Reading a minibinder interface on a UPF0386 protein

The target was the UPF0386 protein GCM10011316_33720 from Stappiaceae, or possibly one domain of it. Its site combined a helical stretch bearing hydrophobic side chains with nearby helices and loops rich in lysine and arginine.

Target sequence: MRKAAVNRLFARIRTVFPMDISKAEQRVLHLLAQGGRIRVEKDDRGQIERIETITRDGWYWSGCDLPLFKKLKRRRFISSRNSGPYLITPLGLRRVRSQLDNR

Starting binder, a 90-residue miniprotein: NEEEEEETEEELKEHEALFEKTIAGIKEIAEAFRELLEELGLFGTKEAVEIAEGIIAHIRAWIEENFATNSKLRDRALSTMYSRILAVLQ

Predicted starting complex, target first:
């Protein structure tokens, strides 16, 4: 059927180019949306070597590793200002809200 | 309001690998789109254009999000996507 075939194409597109964020990404973005932040430590070459995720109340939180941090940074869901800690961006806020609302 | 940071060597390498996968994915979808139009007899129709617009909208949004910090690779991926998807309509 014409409609079913078109639907199968778009399902394939969503598989190849997925727009959903992972549960791990959602948890990090949610923490940052609540007022948390991510501090970074750079090596001698200026590359980010280690991160520390800190809740609004100042507690260390272990749910964000370096690969996950880099993914969020690459997608601009988080950013830093004046070499400060990484905070959620307006894009990240919209994305975590859109995902939750669409459930 | 926020200062954009330059990509590190590792981030660039990861983006270049993602770029190659993105190009392969675009080619896969363009082929699937052509097969669909052949199967349904939609070449030259308004409906084919509407389907292409939907494909472009989805892939563009994905590319803009996943290459937000690398405008060179983003623009190259977008250019390839437009070229490949629109060529199916011809």
């Amino acid at each position: 059927m014409r409609k079913a075939a078109v639907n199968r194409l778009f399902a394939r597109i969503r598989t190849v180019f997925p727009m959903d964020i992972s549960k791990a990404e959602q948890r990090v973005l949610h923490l940052l949306a609540q007022g948390g932040r991510i501090r970074v430590e750079k090596d001698d070459r200026g590359q980010i070597e280690r991160i520390e995720t800190i809740t609004r109340d100042g507690w260390y939180w272990s749910g964000c590793d370096l690969p996950l941090f880099k993914k969020l940074k690459r997608r601009r869901f988080i950013s830093s200002r004046n070499s400060g800690p990484y905070l959620i961006t307006p894009l990240g806020l919209r994305r975590v809200r859109s995902q939750l609302d669409n459930r | 309001n926020e200062e954009e940071e330059e990509e590190t060597e590792e981030e660039l390498k990861e983006h270049e690998a993602l770029f190659e996968k993105t190009i392969a994915g675009i080619k896969e979808i363009a082929e699937a789109f052509r097969e669909l139009l052949e199967e349904l007899g939609l070449f030259g129709t308004k409906e084919a254009v509407e389907i292409a617009e939907g494909i472009i909208a989805h892939i563009r949004a994905w590319i803009e999000e996943n290459f937000a910090t690398n405008s060179k690779l983003r623009d190259r991926a977008l250019s390839t996507m437009y070229s490949r998807i629109l060529a199916v309509l011809q």

All structures and binding outcomes here were computed, not measured. Each variant was built on the running best, initially the starting binder, and compared with it. Swaps always name binder residues.

E9A left predicted binding about the same. The glutamate, early in the first helix, had formed a salt bridge with target R45, while alanine made no lasting contact. That bridge appeared dispensable, and the starting binder stayed.

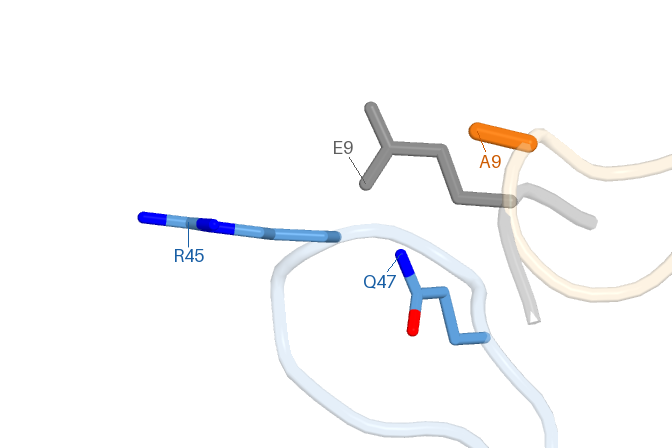
E9A near target R45 and Q47, with the old side chain gray, the new one orange and target residues blue. The close-ups each come from a single predicted structure, whose polar contacts are dashed; the text counts only contacts that most of the models share.

N66E, in the second helix, ranked level with the start. Asparagine had only grazed target R74 and R75, whereas glutamate formed salt bridges with both, and binder A68 also settled against R75. The charges matched, but this alone did not earn the swap a place.

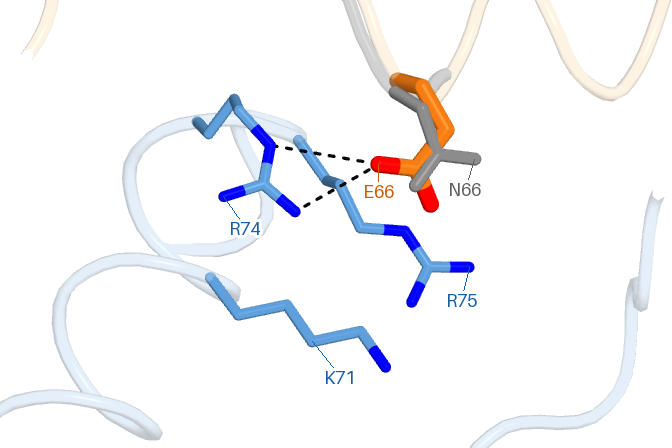
N66E with target K71, R74 and R75.

F33M made little predicted difference and was set aside. The first-helix phenylalanine had rested on target L9, which methionine hardly reached, suggesting that this hydrophobic contact contributed little.

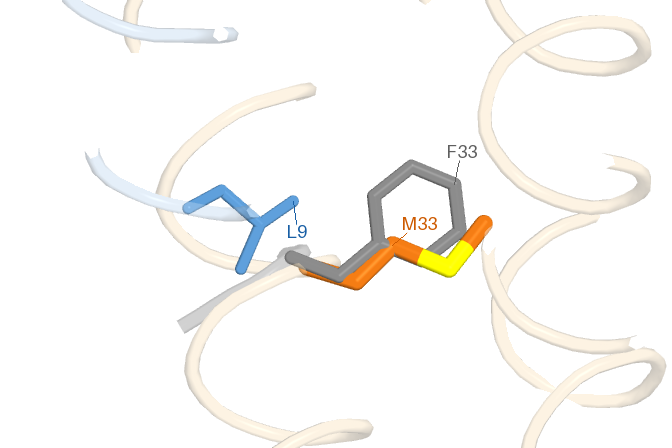
F33M beside target L9.

With E4G, predicted binding was essentially unchanged. Glycine gave up the salt bridge between the binder's N-terminal loop and target R76 and put nothing in its place. Exposed charge pairs compete with water, which may explain the low cost. E4 stayed.

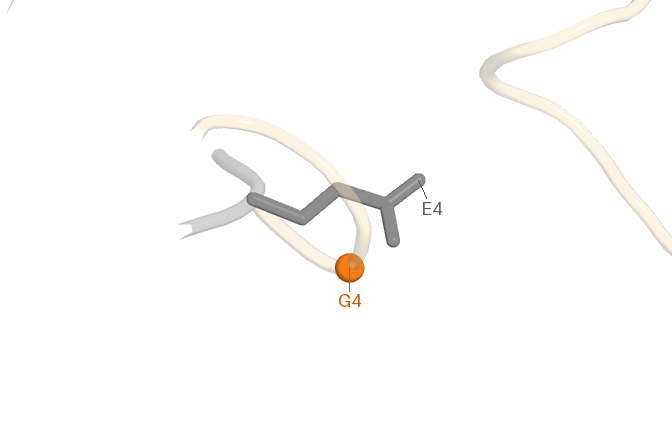
E4G, with the old binder laid onto the new pose and no target residue close enough to draw.

F33W+I59R was predicted to weaken binding sharply. F33 had lain against target L9, and I59, in the second helix, against target F17, but the variant could not be placed reliably on the target. A charge beside F17 or a bulkier ring beside L9 could have been responsible. Both swaps were dropped.

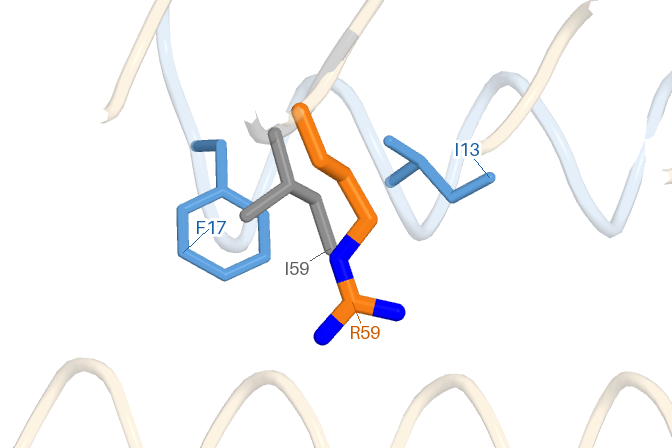
I59R with target I13 and F17.

I51M had no clear effect on the ranking. This second-helix position traded contact with target F10 for contact with target V6. One hydrophobic partner seemingly stood in for another, and isoleucine was retained.

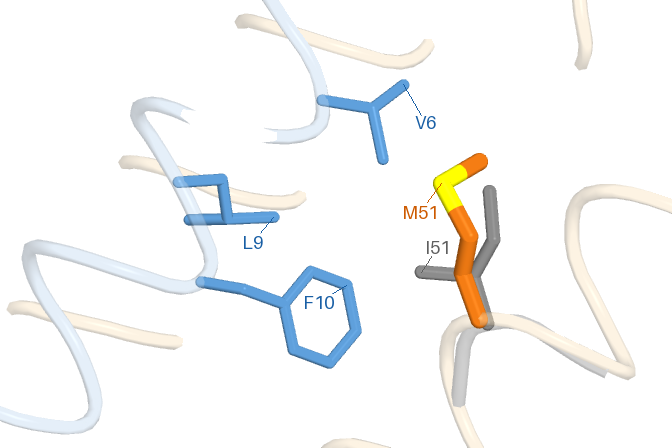
I51M among target V6, L9 and F10.

For I29M, predicted binding held steady. Methionine kept the first-helix isoleucine's contacts with target R12, I13 and V16 and extended to F17, while binder I51 picked up target V6. The wider reach brought no evident benefit, so the swap was not kept.

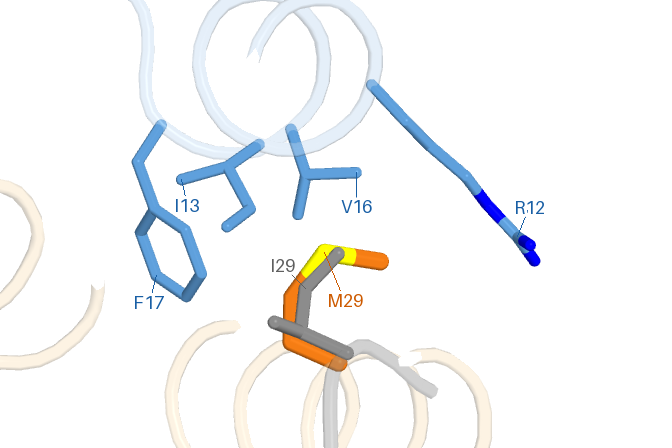
I29M with target R12, I13, V16 and F17.

H58S ranked alongside the start. The second-helix histidine had touched target I13, R14 and M19 and hydrogen-bonded to the backbone of F17. Serine merely brushed target F10 and I13, though binder I55 gained target L9. The contacts did not explain why so much could go so cheaply. Histidine remained.

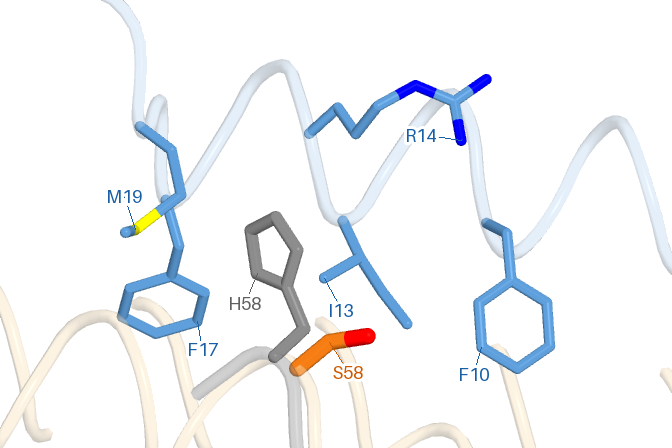
H58S with target F10, I13, R14, F17 and M19.

E28Q+L40Q, both in the first helix, neither strengthened nor weakened predicted binding appreciably. Q28 lost the glutamate's salt bridge to target R12. Q40 kept the leucine's contact with target R2 and added A5, and binder L42 also reached R2. The effects may have been small or may have cancelled, and neither swap was adopted.

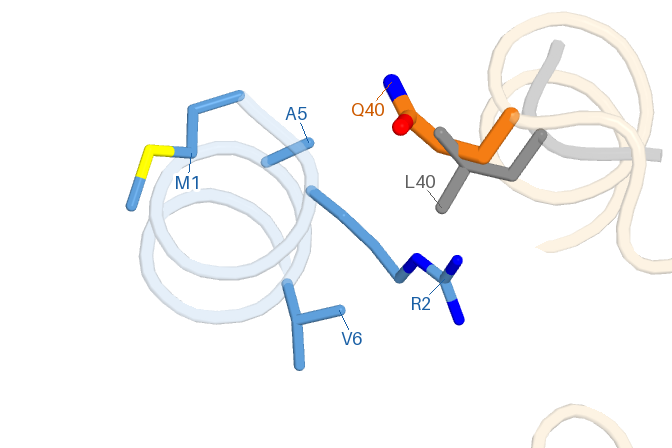
L40Q near target M1, R2, A5 and V6.

E6P+N66E was predicted to boost binding and became the running best. In the N-terminal loop, E6 had only skimmed target K73, whereas P6 hydrogen-bonded to it through the backbone. Binder E5 gained a backbone-to-backbone hydrogen bond with target S80, and E4 met target S79. E66 again bridged target R74 and R75, while binder E65 lost its bridge to R75 and A68 lost its packing against target R76.

Since N66E alone had been neutral, the proline seemed to matter, by itself or together with E66. Proline restricts the backbone and may have held the loop in a shape suited to the target.

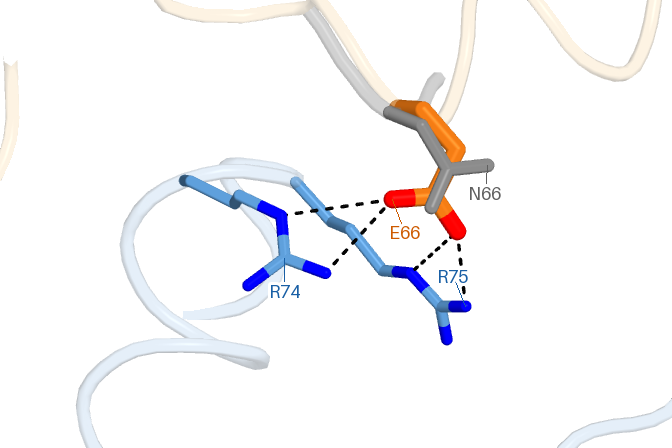
N66E with target R74 and R75.

G25L+I59Y ranked far lower than the running best and was discarded. In the first helix, leucine pressed against target V16 and F17, which glycine had scarcely touched, and Y59 still met F17. Despite small gains elsewhere, binder P6 lost its hydrogen bond to target K73, E28 its packing with target R12, and W62 its contact with target P18. Enlarging two side chains around F17 may have crowded the interface, though neither swap was tested alone.

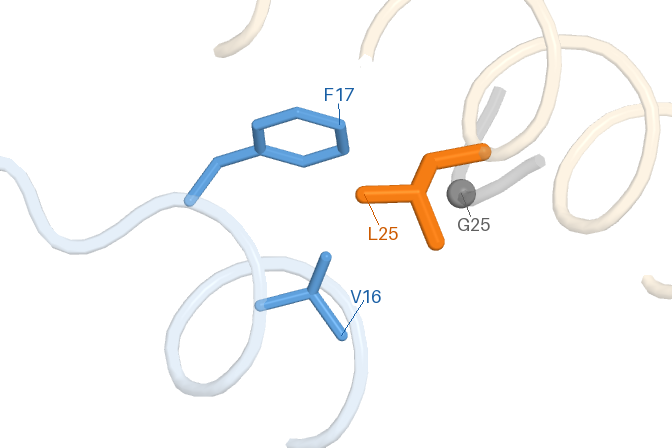
G25L beside target V16 and F17.

E10D was predicted to strengthen binding and was carried forward. Near the start of the first helix, aspartate kept the glutamate's packing and backbone hydrogen bond with target Q47 but gave up a salt bridge to target K70. Binder E9 gained its own backbone hydrogen bond to Q47, while A61 lost touch with target M19. Aspartate often suits the first turn of a helix, so it may have helped present that backbone to Q47.

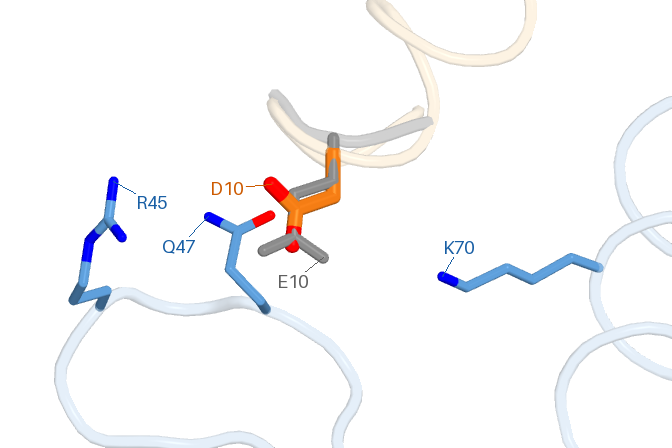
E10D with target R45, Q47 and K70.

With E7L, predicted binding was stronger, and the leucine joined the running best. Both residues at this loop position made only glancing contact with target K73. Binder E66 gained a backbone hydrogen bond to target R74, while E4 lost target S79 and F33 lost target L9. These contacts offered no clear explanation, though removing a charge from so acidic a loop may have changed how it settled.

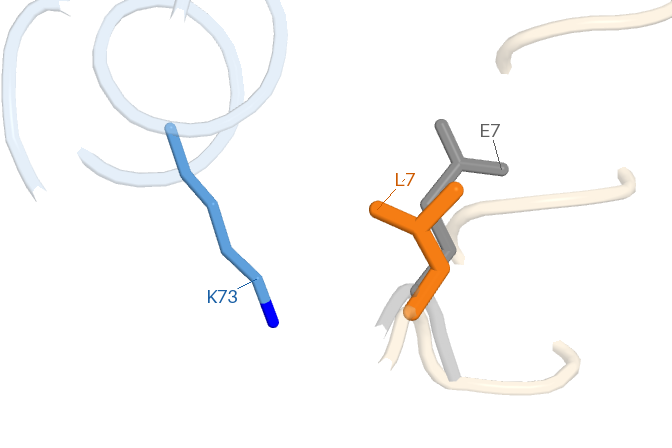
E7L near target K73.

I51Y ranked about even with the running best and was left out. Like methionine earlier, tyrosine contacted target V6 instead of F10, and the E4 and F33 contacts just lost returned. The position appeared to accept varied large side chains without rewarding them.

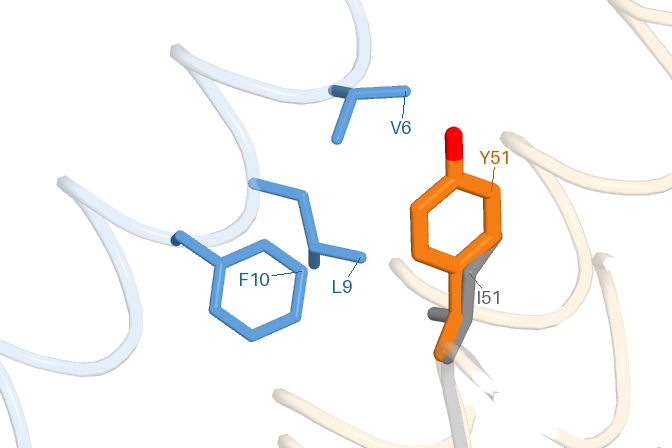
I51Y among target V6, L9 and F10.

E66W was predicted to diminish binding greatly. Tryptophan lay against target K71, R74 and R75 but lost the glutamate's salt bridges and backbone hydrogen bond. Binder E14 and E65 formed bridges to R74 and R75 respectively, yet E5 lost its hold on target S80, S83 and Y86. Because uncharged asparagine had served about as well as glutamate in the starting binder, the ring's bulk may have mattered as much as the missing charge. E66 stayed.

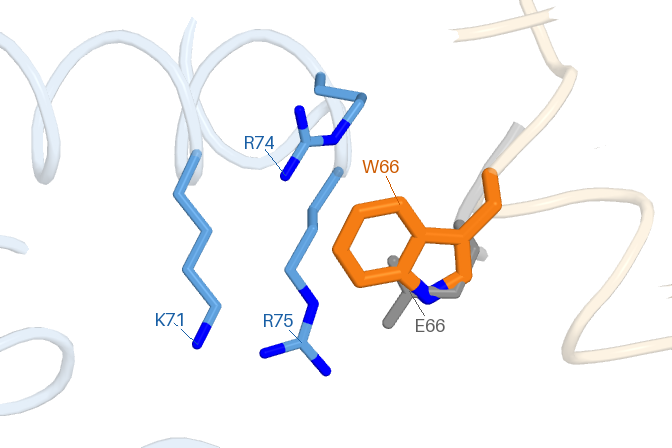
E66W with target K71, R74 and R75.

G25V+L36V left predicted binding roughly where it was, and was not kept. V25 contacted target V16 and F17 more fully than glycine had, while V36, further along the first helix, held target A5 and L9 but lost V6. Binder F33 and I51 gained contacts as E28 and I29 shed some. Position 25 could apparently take a modest side chain, at least in this pairing.

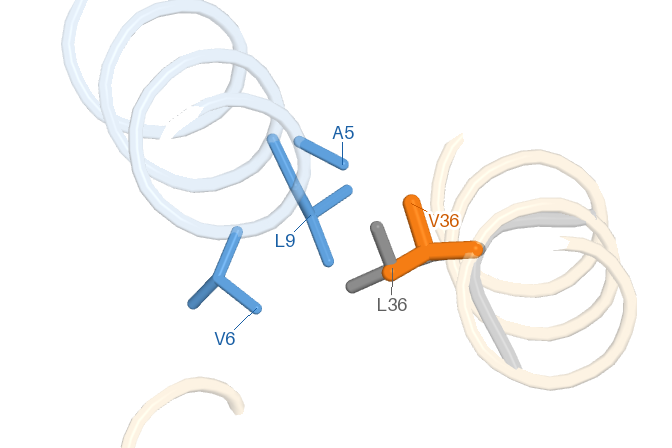
L36V with target A5, V6 and L9.

The overall best carried E6P+E7L+E10D+N66E. It ranked far higher than the start, and its interface was predicted with confidence.

Final binder: NEEEEPLTEDELKEHEALFEKTIAGIKEIAEAFRELLEELGLFGTKEAVEIAEGIIAHIRAWIEEEFATNSKLRDRALSTMYSRILAVLQ

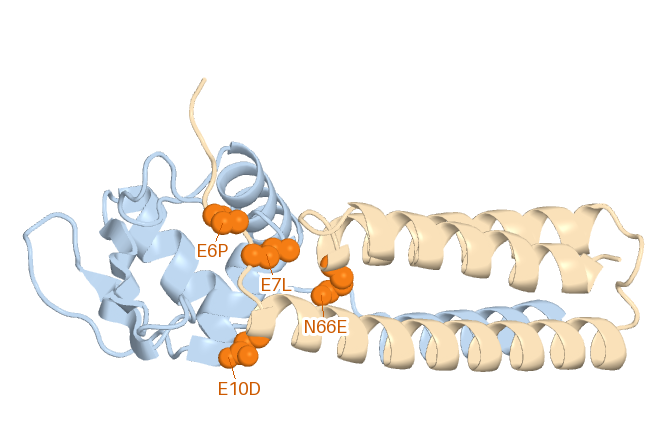
The final complex, with the target pale blue, the binder pale orange and side chains that differ from the start as orange spheres.

For this target, the predictions favored a hydrophobic face with polar contacts alongside it. Binder I29, L36, I51, I55, I59 and W62 covered the target's nonpolar surface from A5 to M19, although I55 and W62 were never swapped. Positions 29 and 51 accepted other hydrophobic side chains without gain, and 58 tolerated serine. Large or charged replacements at 59 look risky, with the caveat that each was tried only alongside another enlargement, at 25 or 33.

The predicted gains all involved the binder's N-terminal loop or the start of its first helix. There the models favored proline at 6, leucine at 7 and aspartate at 10, with backbone hydrogen bonds to target K73, S80 and Q47. At 66, facing target R74 and R75, they favored a compact polar side chain, glutamate in the best design, and strongly disfavored tryptophan. Simply adding salt bridges to this basic target did not improve predicted binding, while the best variants were those with well-placed backbone contacts.